# Shaping a minibinder against Hfq

Hfq is a bacterial RNA-binding protein that helps small regulatory RNAs pair with messenger RNAs.

Target sequence: MAKIKNNCQDNFLQQVRREKVGVIIYLVNGFQLKGIVRGYDNFTLFLENEGKIQMVYKHAITTISPMKPIKIAFSPVQDIQEMSDKKIVSENEDNEE

Starting binder, 76 residues: SNSNYAYAEEDMRGKDGTVMYLVMQVAPGMTIKKLEKLRDRVAADMRAAGYTEFADQFEKQFNENADKFEAVIKAQ

Co-folded model of the target and the binder:
């Protein structure tokens, strides 16, 4: 799989929302936002900070980081680790024309 | 849709069984210089929150994948 991201982003957002872990969202323009993920769809993310909700377009996001470590089941991580090295190498080496 | 992104996929694991897993994407208009500034800011925020071991691991993982990030940028 040359691109490895759509499921991972949604899985990450689900996890931080379930654990009520705040996130830092880093935007393309260099700004960052902090808050709790209240919802998201394929194109947008709703972030709550200090009782205010704002919509953020996923297209404008470069990184989503949790404010503290989160608990993740280890089975999926092992499978992803084996696949990710192979996928990243494939994407970097041959896929351009 | 146009999902041009990459992220570090190795776990950043703490001793208590937690992980600092984050998602990074290479958005349109991103450059390697901007990604490096982002790396530094993310690591600094982790350190400010007391997660220095995770910040070290994140920087190492970013640096090990920097050529892959640059390739994704060029493919845009």
């Amino acid at each position: 799989m040359a691109k490895i991201k759509n499921n991972c982003q949604d899985n990450f957002l689900q996890q931080v929302r379930r654990e009520k872990v705040g996130v830092i969202i880093y935007l393309v323009n260099g700004f960052q936002l902090k808050g709790i993920v209240r919802g998201y769809d394929n194109f947008t993310l709703f972030l709550e900070n200090e009782g205010k909700i704002q919509m953020v377009y996923k297209h404008a996001i470069t990184t989503i980081s949790p404010m503290k470590p989160i608990k993740i089941a280890f089975s999926p991580v092992q499978d992803i680790q084996e696949m990710s090295d192979k996928k990243i190498v494939s994407e970097n080496e041959d896929n351009e024309e | 849709s146009n999902s041009n992104y990459a992220y570090a996929e190795e776990d950043m694991r703490g001793k208590d069984g937690t992980v600092m897993y984050l998602v990074m994407q290479v958005a349109p208009g991103m450059t390697i210089k901007k990604l490096e500034k982002l790396r530094d800011r993310v690591a600094a925020d982790m350190r400010a929150a007391g997660y220095t071991e995770f910040a070290d691991q994140f920087e190492k993982q970013f640096n090990e994948n920097a050529d892959k990030f640059e390739a994704v940028i060029k493919a845009q």

The site centres on an exposed Hfq strand, Thr62 to Pro66, which pairs with the binder's second strand. The binder's first helix lies over Hfq Tyr26, while a binder loop follows Hfq Lys68 to Ile72. Every structure and outcome here is a model's prediction about the interface, and none is a laboratory measurement.

Each variant is built on the current lead, the best design so far, and its replacements are carried forward only if it outperforms that lead.

## The strands and their surroundings

The first variant puts glutamate in place of Asp11, a first-strand residue with no lasting target contact. Predicted binding is reduced. The binder can no longer be placed reliably on Hfq, and the contacts do not explain why one extra methylene matters.

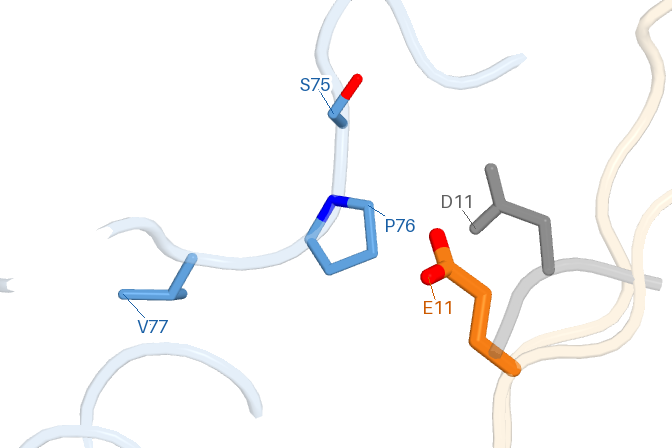
Glutamate (orange) in place of binder Asp11 (gray), with Hfq Ser75, Pro76 and Val77 in blue. Only one of the repeated predictions is pictured each time, with dashes for its possible hydrogen bonds; some don't hold up in repeat predictions, and the text doesn't count them.

Methionine in place of Val19 comes with tryptophan in place of Pro28. Both sit in loops: the valine forms a backbone hydrogen bond with Hfq Ile70 and rests against Ile72, while the proline grazes Hfq His59. The calculation disfavors the pair. No dependable arrangement emerges, perhaps because one of the larger side chains fits poorly.

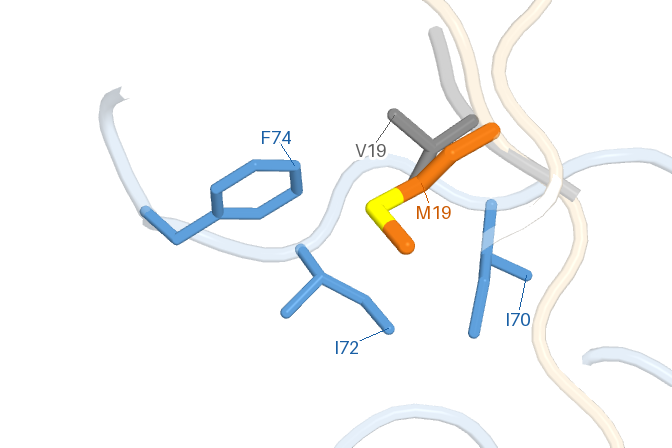
Methionine in place of binder Val19, with Hfq Ile70, Ile72 and Phe74.

Next, tryptophan stands in place of Val42, which meets Hfq Tyr26 from the first helix, and aspartate in place of Tyr51, a loop residue against Hfq Lys68 and Pro69. The variant underperforms in silico. Its placement is uncertain; crowding under the helix and loss of aromatic packing are both plausible causes.

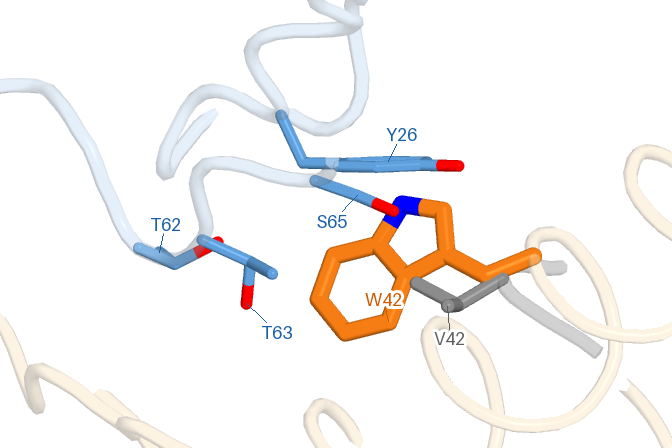
Tryptophan in place of binder Val42, laid onto the earlier pose, with Hfq Tyr26, Thr62, Thr63 and Ser65.

Phenylalanine in place of Glu10 accompanies threonine in place of Leu22. The first-strand glutamate has no regular partner, and the second-strand leucine leans on Hfq Ser65. Predicted binding is greatly improved, and this becomes the current lead. The binder shifts, and its Thr22 both touches and hydrogen-bonds to Hfq Ser65, while its Phe10 makes no persistent contact. Threonine suits strands and offers a hydroxyl to a polar neighbour, a plausible explanation, although neither replacement is tested alone.

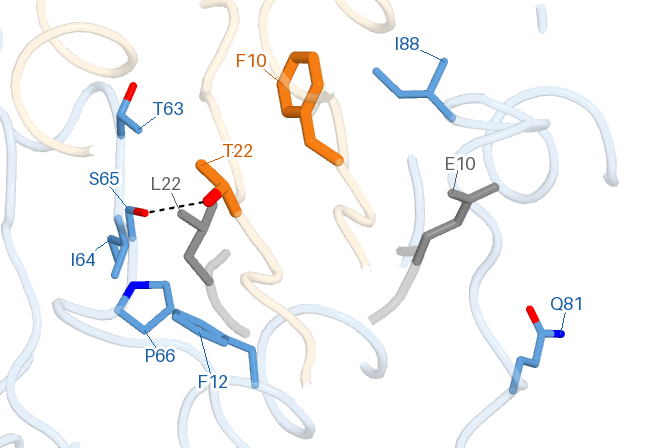
Threonine in place of binder Leu22 and phenylalanine in place of Glu10, with Hfq Phe12 and Thr63 to Pro66.

Threonine in place of Tyr7 shortens a first-strand side chain that lies against Hfq Gln9. Predicted binding is essentially unchanged, so tyrosine stays. In a shifted pose, the threonine only brushes Hfq Ile4, Cys8 and Gln9, suggesting that the ring contributes little in this design.

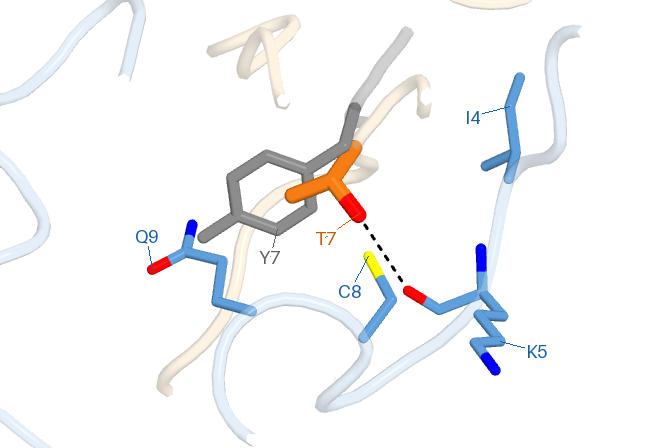
Threonine in place of binder Tyr7, with Hfq Ile4, Lys5, Cys8 and Gln9.

Tyrosine now goes in place of both Thr22, the partner of Hfq Ser65, and Gln25, which pairs with Hfq Thr62 and hydrogen-bonds to the target backbone at Lys58 and Ile61. The calculation strongly disfavors this variant. It yields no convincing complex, possibly because bulky rings are hard to accommodate along the paired strand.

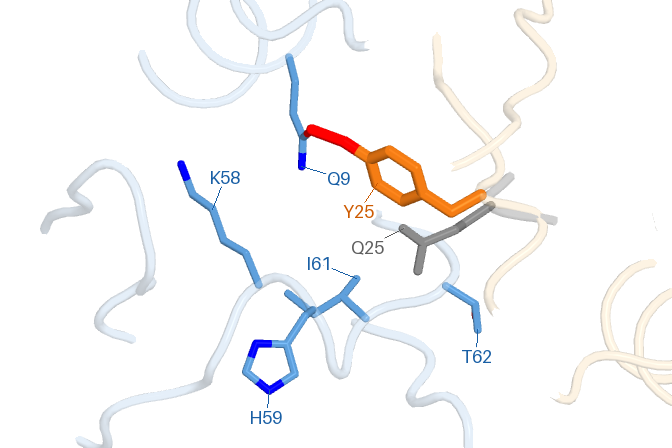
Tyrosine in place of binder Gln25, with Hfq Lys58, His59, Ile61 and Thr62.

## The helices and neighbouring positions

Arginine in place of Tyr7, the neighbour of Hfq Gln9, is combined with leucine in place of Lys68, a second-helix residue that skims Hfq Val89. The variant performs about as well as the current lead in silico and is not kept. The binder repositions: arginine hydrogen-bonds with Hfq Gln9 and the backbone of Lys5 and Asn6, while leucine meets Hfq Ile4. New contacts alone evidently do not guarantee a better prediction.

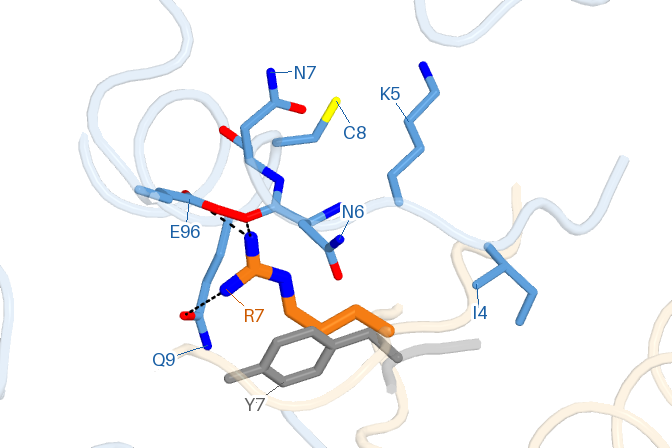
Arginine in place of binder Tyr7, with Hfq Ile4 through Gln9.

Another variant has glycine in place of Tyr5, a loop residue touching Hfq His59, and leucine in place of Asp45, which hydrogen-bonds to Hfq Tyr26 from the first helix. Predicted binding is sharply reduced. The model finds no trustworthy placement. Glycine removes a packing surface and leucine's side chain cannot hydrogen-bond, so either could be responsible.

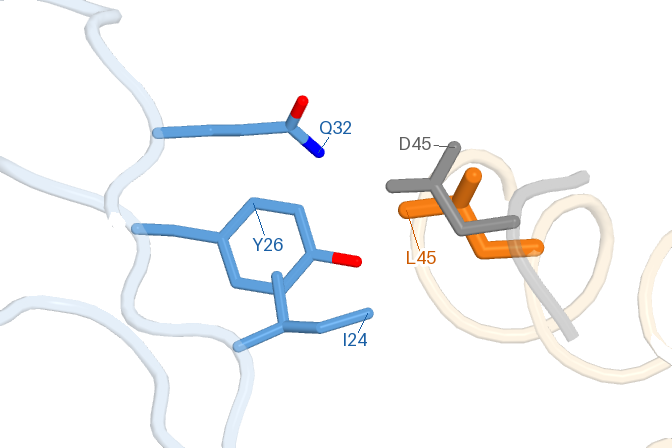
Leucine in place of binder Asp45, with Hfq Ile24, Tyr26 and Gln32.

Proline in place of Phe54 alters a second-helix residue resting on Hfq Pro69. This is predicted to weaken binding. The proline has no stable target contact, and the binder moves. Loss of the ring's packing is a likely cause, though proline may also disturb the helix.

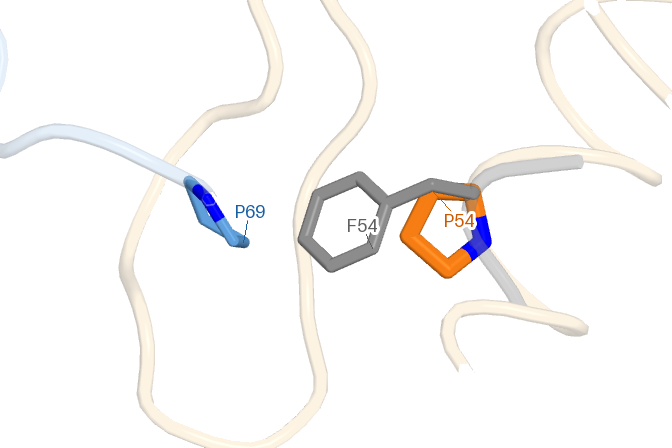
Proline in place of binder Phe54, with Hfq Pro69.

Methionine in place of Arg13, a loop residue without a consistent partner, joins valine in place of Asp45, which bonds to Hfq Tyr26. The pair underperforms in silico. In the altered pose, methionine remains unengaged and valine touches the tyrosine without a hydrogen bond. Nonpolar contact may be a poor substitute for that bond.

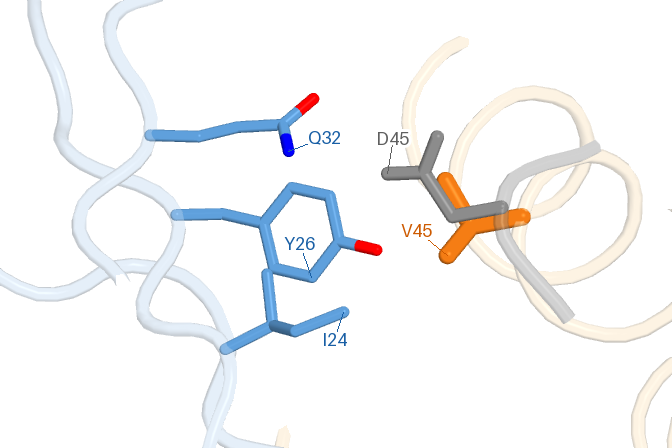
Valine in place of binder Asp45, with Hfq Ile24, Tyr26 and Gln32.

## The entry to the second strand

Proline in place of Tyr21 changes the loop just before the second strand, where the tyrosine contacts Hfq Phe12. The calculation favors this variant, which becomes the current lead. Proline nestles among Hfq Phe12, Pro66 and Ile70, and as the pose adjusts, binder Glu9 gains a salt bridge to Hfq Lys5. The compact ring probably fits this nonpolar patch while stiffening the loop. Binder Gln25 loses its bonds to Hfq Lys58 and Ile61, so these appear dispensable.

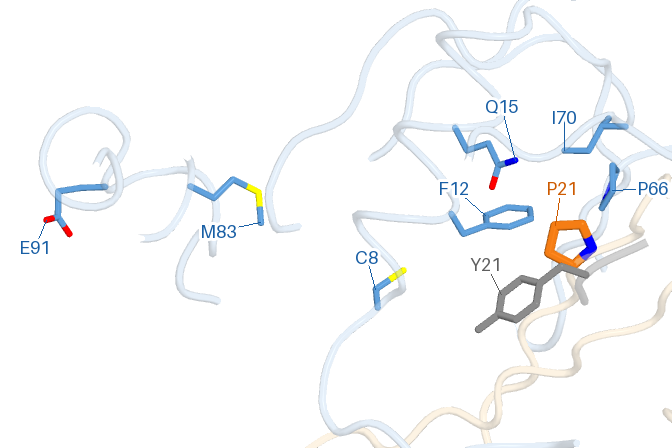
Proline in place of binder Tyr21, with Hfq Phe12, Pro66 and Ile70.

Glutamate is then put in place of both Val23 and Asp45. The valine touches Hfq Phe12 and pairs with the backbone of Ile64; the aspartate bonds to Hfq Tyr26. Predicted binding is reduced. Binder Glu23 keeps those contacts and bonds to the backbone of Hfq Gln9, while binder Glu45 leaves the tyrosine for Hfq Ile24, Gln32 and a salt bridge with Lys34. Placing charge beside phenylalanine, or abandoning the tyrosine, may cost more than the new bonds return.

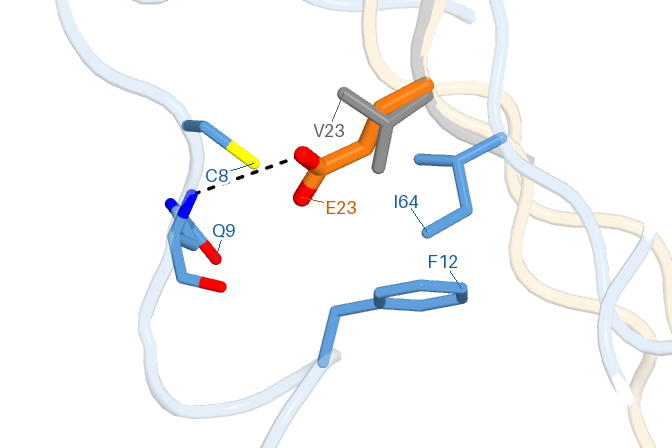
Glutamate in place of binder Val23, with Hfq Cys8, Gln9, Phe12 and Ile64.

Phenylalanine in place of Pro21 and serine in place of Val23 both change neighbours of Hfq Phe12. Together they are predicted to weaken binding. The new ring reaches Hfq Phe12 but misses Pro66 and Ile70, while serine bonds to Hfq Gln9 and gives up Phe12. Backbone pairing survives, so poorer coverage of the nonpolar patch is the likely cost.

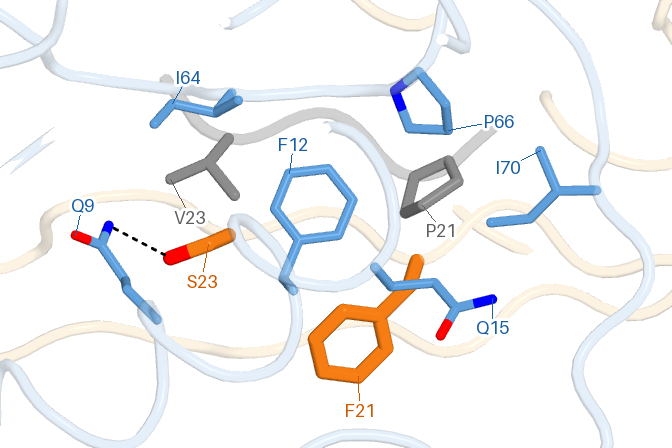
Phenylalanine in place of binder Pro21 and serine in place of Val23, with Hfq Gln9, Phe12, Pro66 and Ile70.

## The sheet face and amino terminus of Hfq

Valine in place of Leu38, on the first helix against Hfq Thr62, is paired with tyrosine in place of Gln61, which touches Hfq Met1 and bonds to its backbone from the second helix. This variant outperforms the current lead in silico and succeeds it. Both positions keep their partners. Elsewhere, binder Asp11 gains a backbone bond with Hfq Met1, binder Tyr7 bonds to Hfq Gln9, and binder Val23 reaches Hfq Cys8. The target's amino terminus may be better seated, but credit cannot be divided between the replacements.

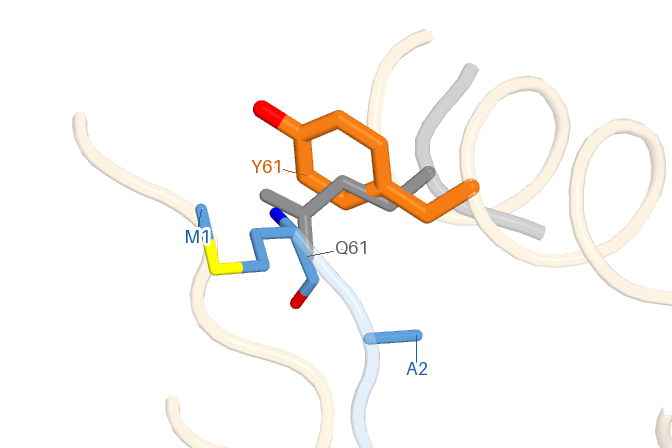
Tyrosine in place of binder Gln61, with Hfq Met1 and Ala2.

On the second helix, methionine goes in place of Phe54, which covers Hfq Pro69, and phenylalanine in place of Lys68, now just reaching Hfq Ile4. The combination is disfavored by the calculation. Methionine still meets the proline, but the new phenylalanine finds no lasting partner, and binder Phe69 loses Hfq Ile4. Poorer packing at either end of the helix could account for this.

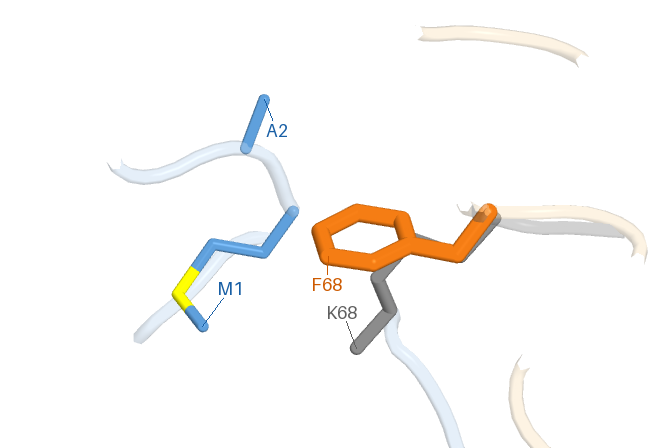
Phenylalanine in place of binder Lys68, the old binder laid onto the new pose, with Hfq Met1 and Ala2.

Leucine in place of Met24, which lightly contacts Hfq Thr62 and Thr63, comes with tyrosine in place of Val42, which sits against Hfq Tyr26 and Thr63. Predicted binding declines. Leucine remains peripheral, while tyrosine keeps valine's partners and adds a hydrogen bond to Hfq Ser65. Binder Val23 loses Hfq Cys8, but the contacts offer no clear explanation.

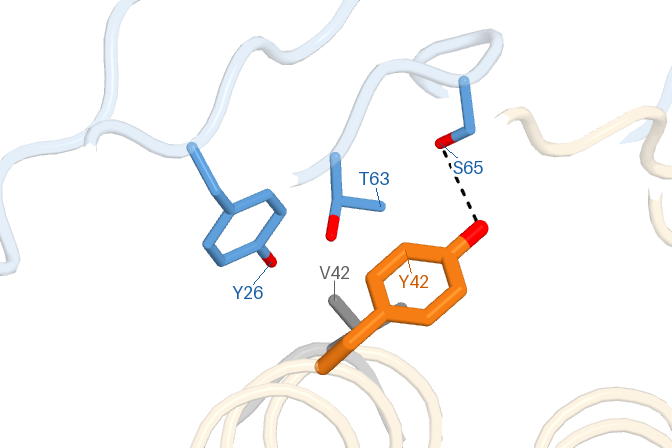
Tyrosine in place of binder Val42, with Hfq Tyr26, Thr63 and Ser65.

Histidine in place of Asp45 is tried with glutamine in place of Tyr61. The aspartate now bonds to Hfq Tyr26 and Gln32, and the tyrosine to the backbone of Hfq Met1. The variant underperforms by a wide margin in silico. Histidine keeps the bond to Hfq Gln32 but merely touches Tyr26, and glutamine touches Hfq Met1 without bonding. Either lost hydrogen bond could contribute.

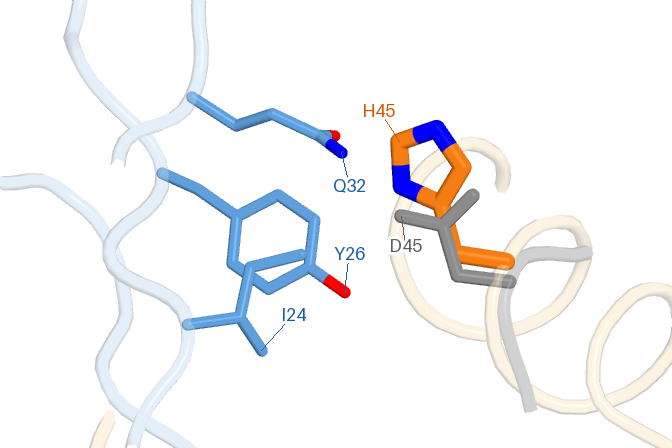
Histidine in place of binder Asp45, with Hfq Ile24, Tyr26 and Gln32.

Glycine in place of Asp11, whose backbone pairs with Hfq Met1, accompanies arginine in place of Met24, at the fringe of Hfq Thr62 and Thr63. Binding is predicted to weaken greatly. No reliable complex is modelled; glycine may loosen the first strand, or arginine's charge may be poorly tolerated on the second.

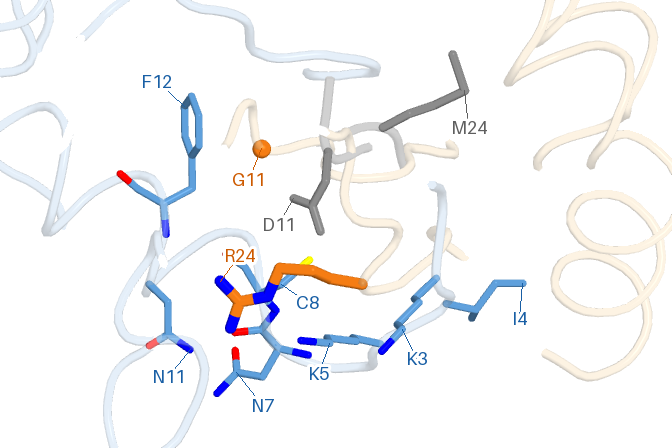
Arginine in place of binder Met24 and glycine in place of Asp11, laid onto the earlier pose, with Hfq Lys3 to Lys5, Cys8 and Phe12.

Tryptophan in place of Tyr7 is combined with threonine in place of Val23. The tyrosine lies along Hfq Asn6, Cys8 and Gln9, hydrogen-bonding to the glutamine, and the valine contacts Hfq Cys8, Gln9 and Phe12. Predicted binding is reduced. Both positions retain their backbone pairing but lose Hfq Cys8; tryptophan no longer bonds to Hfq Gln9, though threonine does. As with glutamate and serine, a polar group may suit binder position 23 poorly, although each comes with a second replacement.

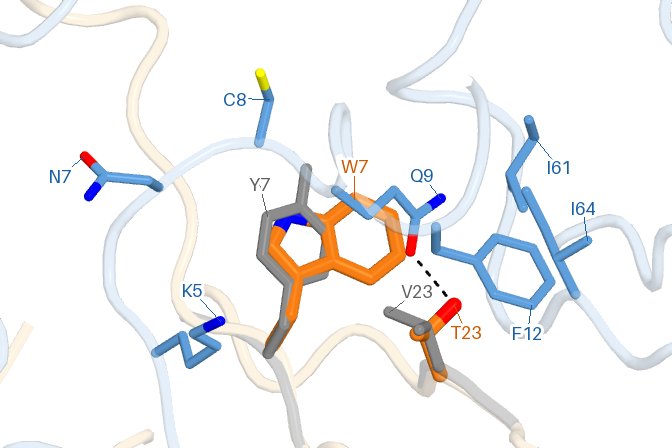
Tryptophan in place of binder Tyr7 and threonine in place of Val23, the old binder laid onto the new pose, with Hfq Cys8, Gln9 and Phe12.

## The assembled interface

The best design overall carries Phe10, Pro21, Thr22, Val38 and Tyr61. Its predicted binding is far better than that of the start, and its interface is modelled with confidence.

Final sequence: SNSNYAYAEFDMRGKDGTVMPTVMQVAPGMTIKKLEKVRDRVAADMRAAGYTEFADQFEKYFNENADKFEAVIKAQ

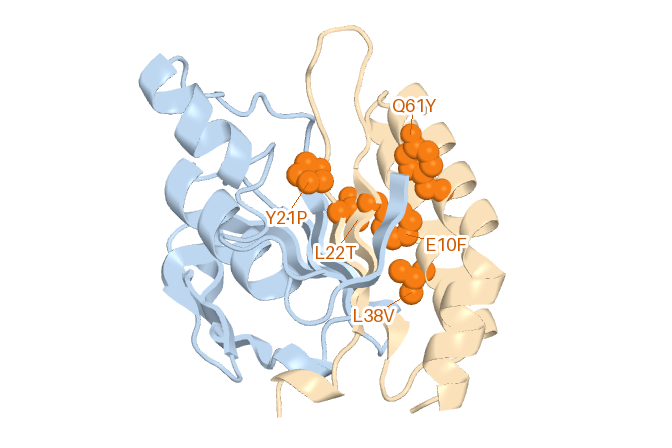
The final complex, with Hfq pale blue, the binder pale orange and side chains that differ from the start as orange spheres.

The predictions favor a binder that pairs its backbone with Hfq along several stretches. Binder positions 23 and 25 meet Hfq Ile64 and Thr62, position 19 meets Hfq Ile70, and positions 7, 9 and 11 follow the target's amino terminus.

Around that framework, they favor compact nonpolar side chains beside Hfq Phe12: proline at binder position 21 and valine at 23. Short hydrogen-bonding groups are preferred nearby, with threonine at 22 facing Hfq Ser65 and aspartate at 45 facing Hfq Tyr26 and Gln32. Valines at 38 and 42 cover the target's sheet, phenylalanine at 54 covers Hfq Pro69, and tyrosine at 61 meets Hfq Met1. Among these preferences, only those at 21 and 54 rest on single replacements; the others are inferred from pairs.

The calculations disfavor variants that make position 23 polar, give up aspartate at 45, put proline at 54, or bring large rings to 22, 25 or 42. An added hydrogen bond or salt bridge is not enough to improve predicted binding, and should be weighed against the packing and bonds it displaces.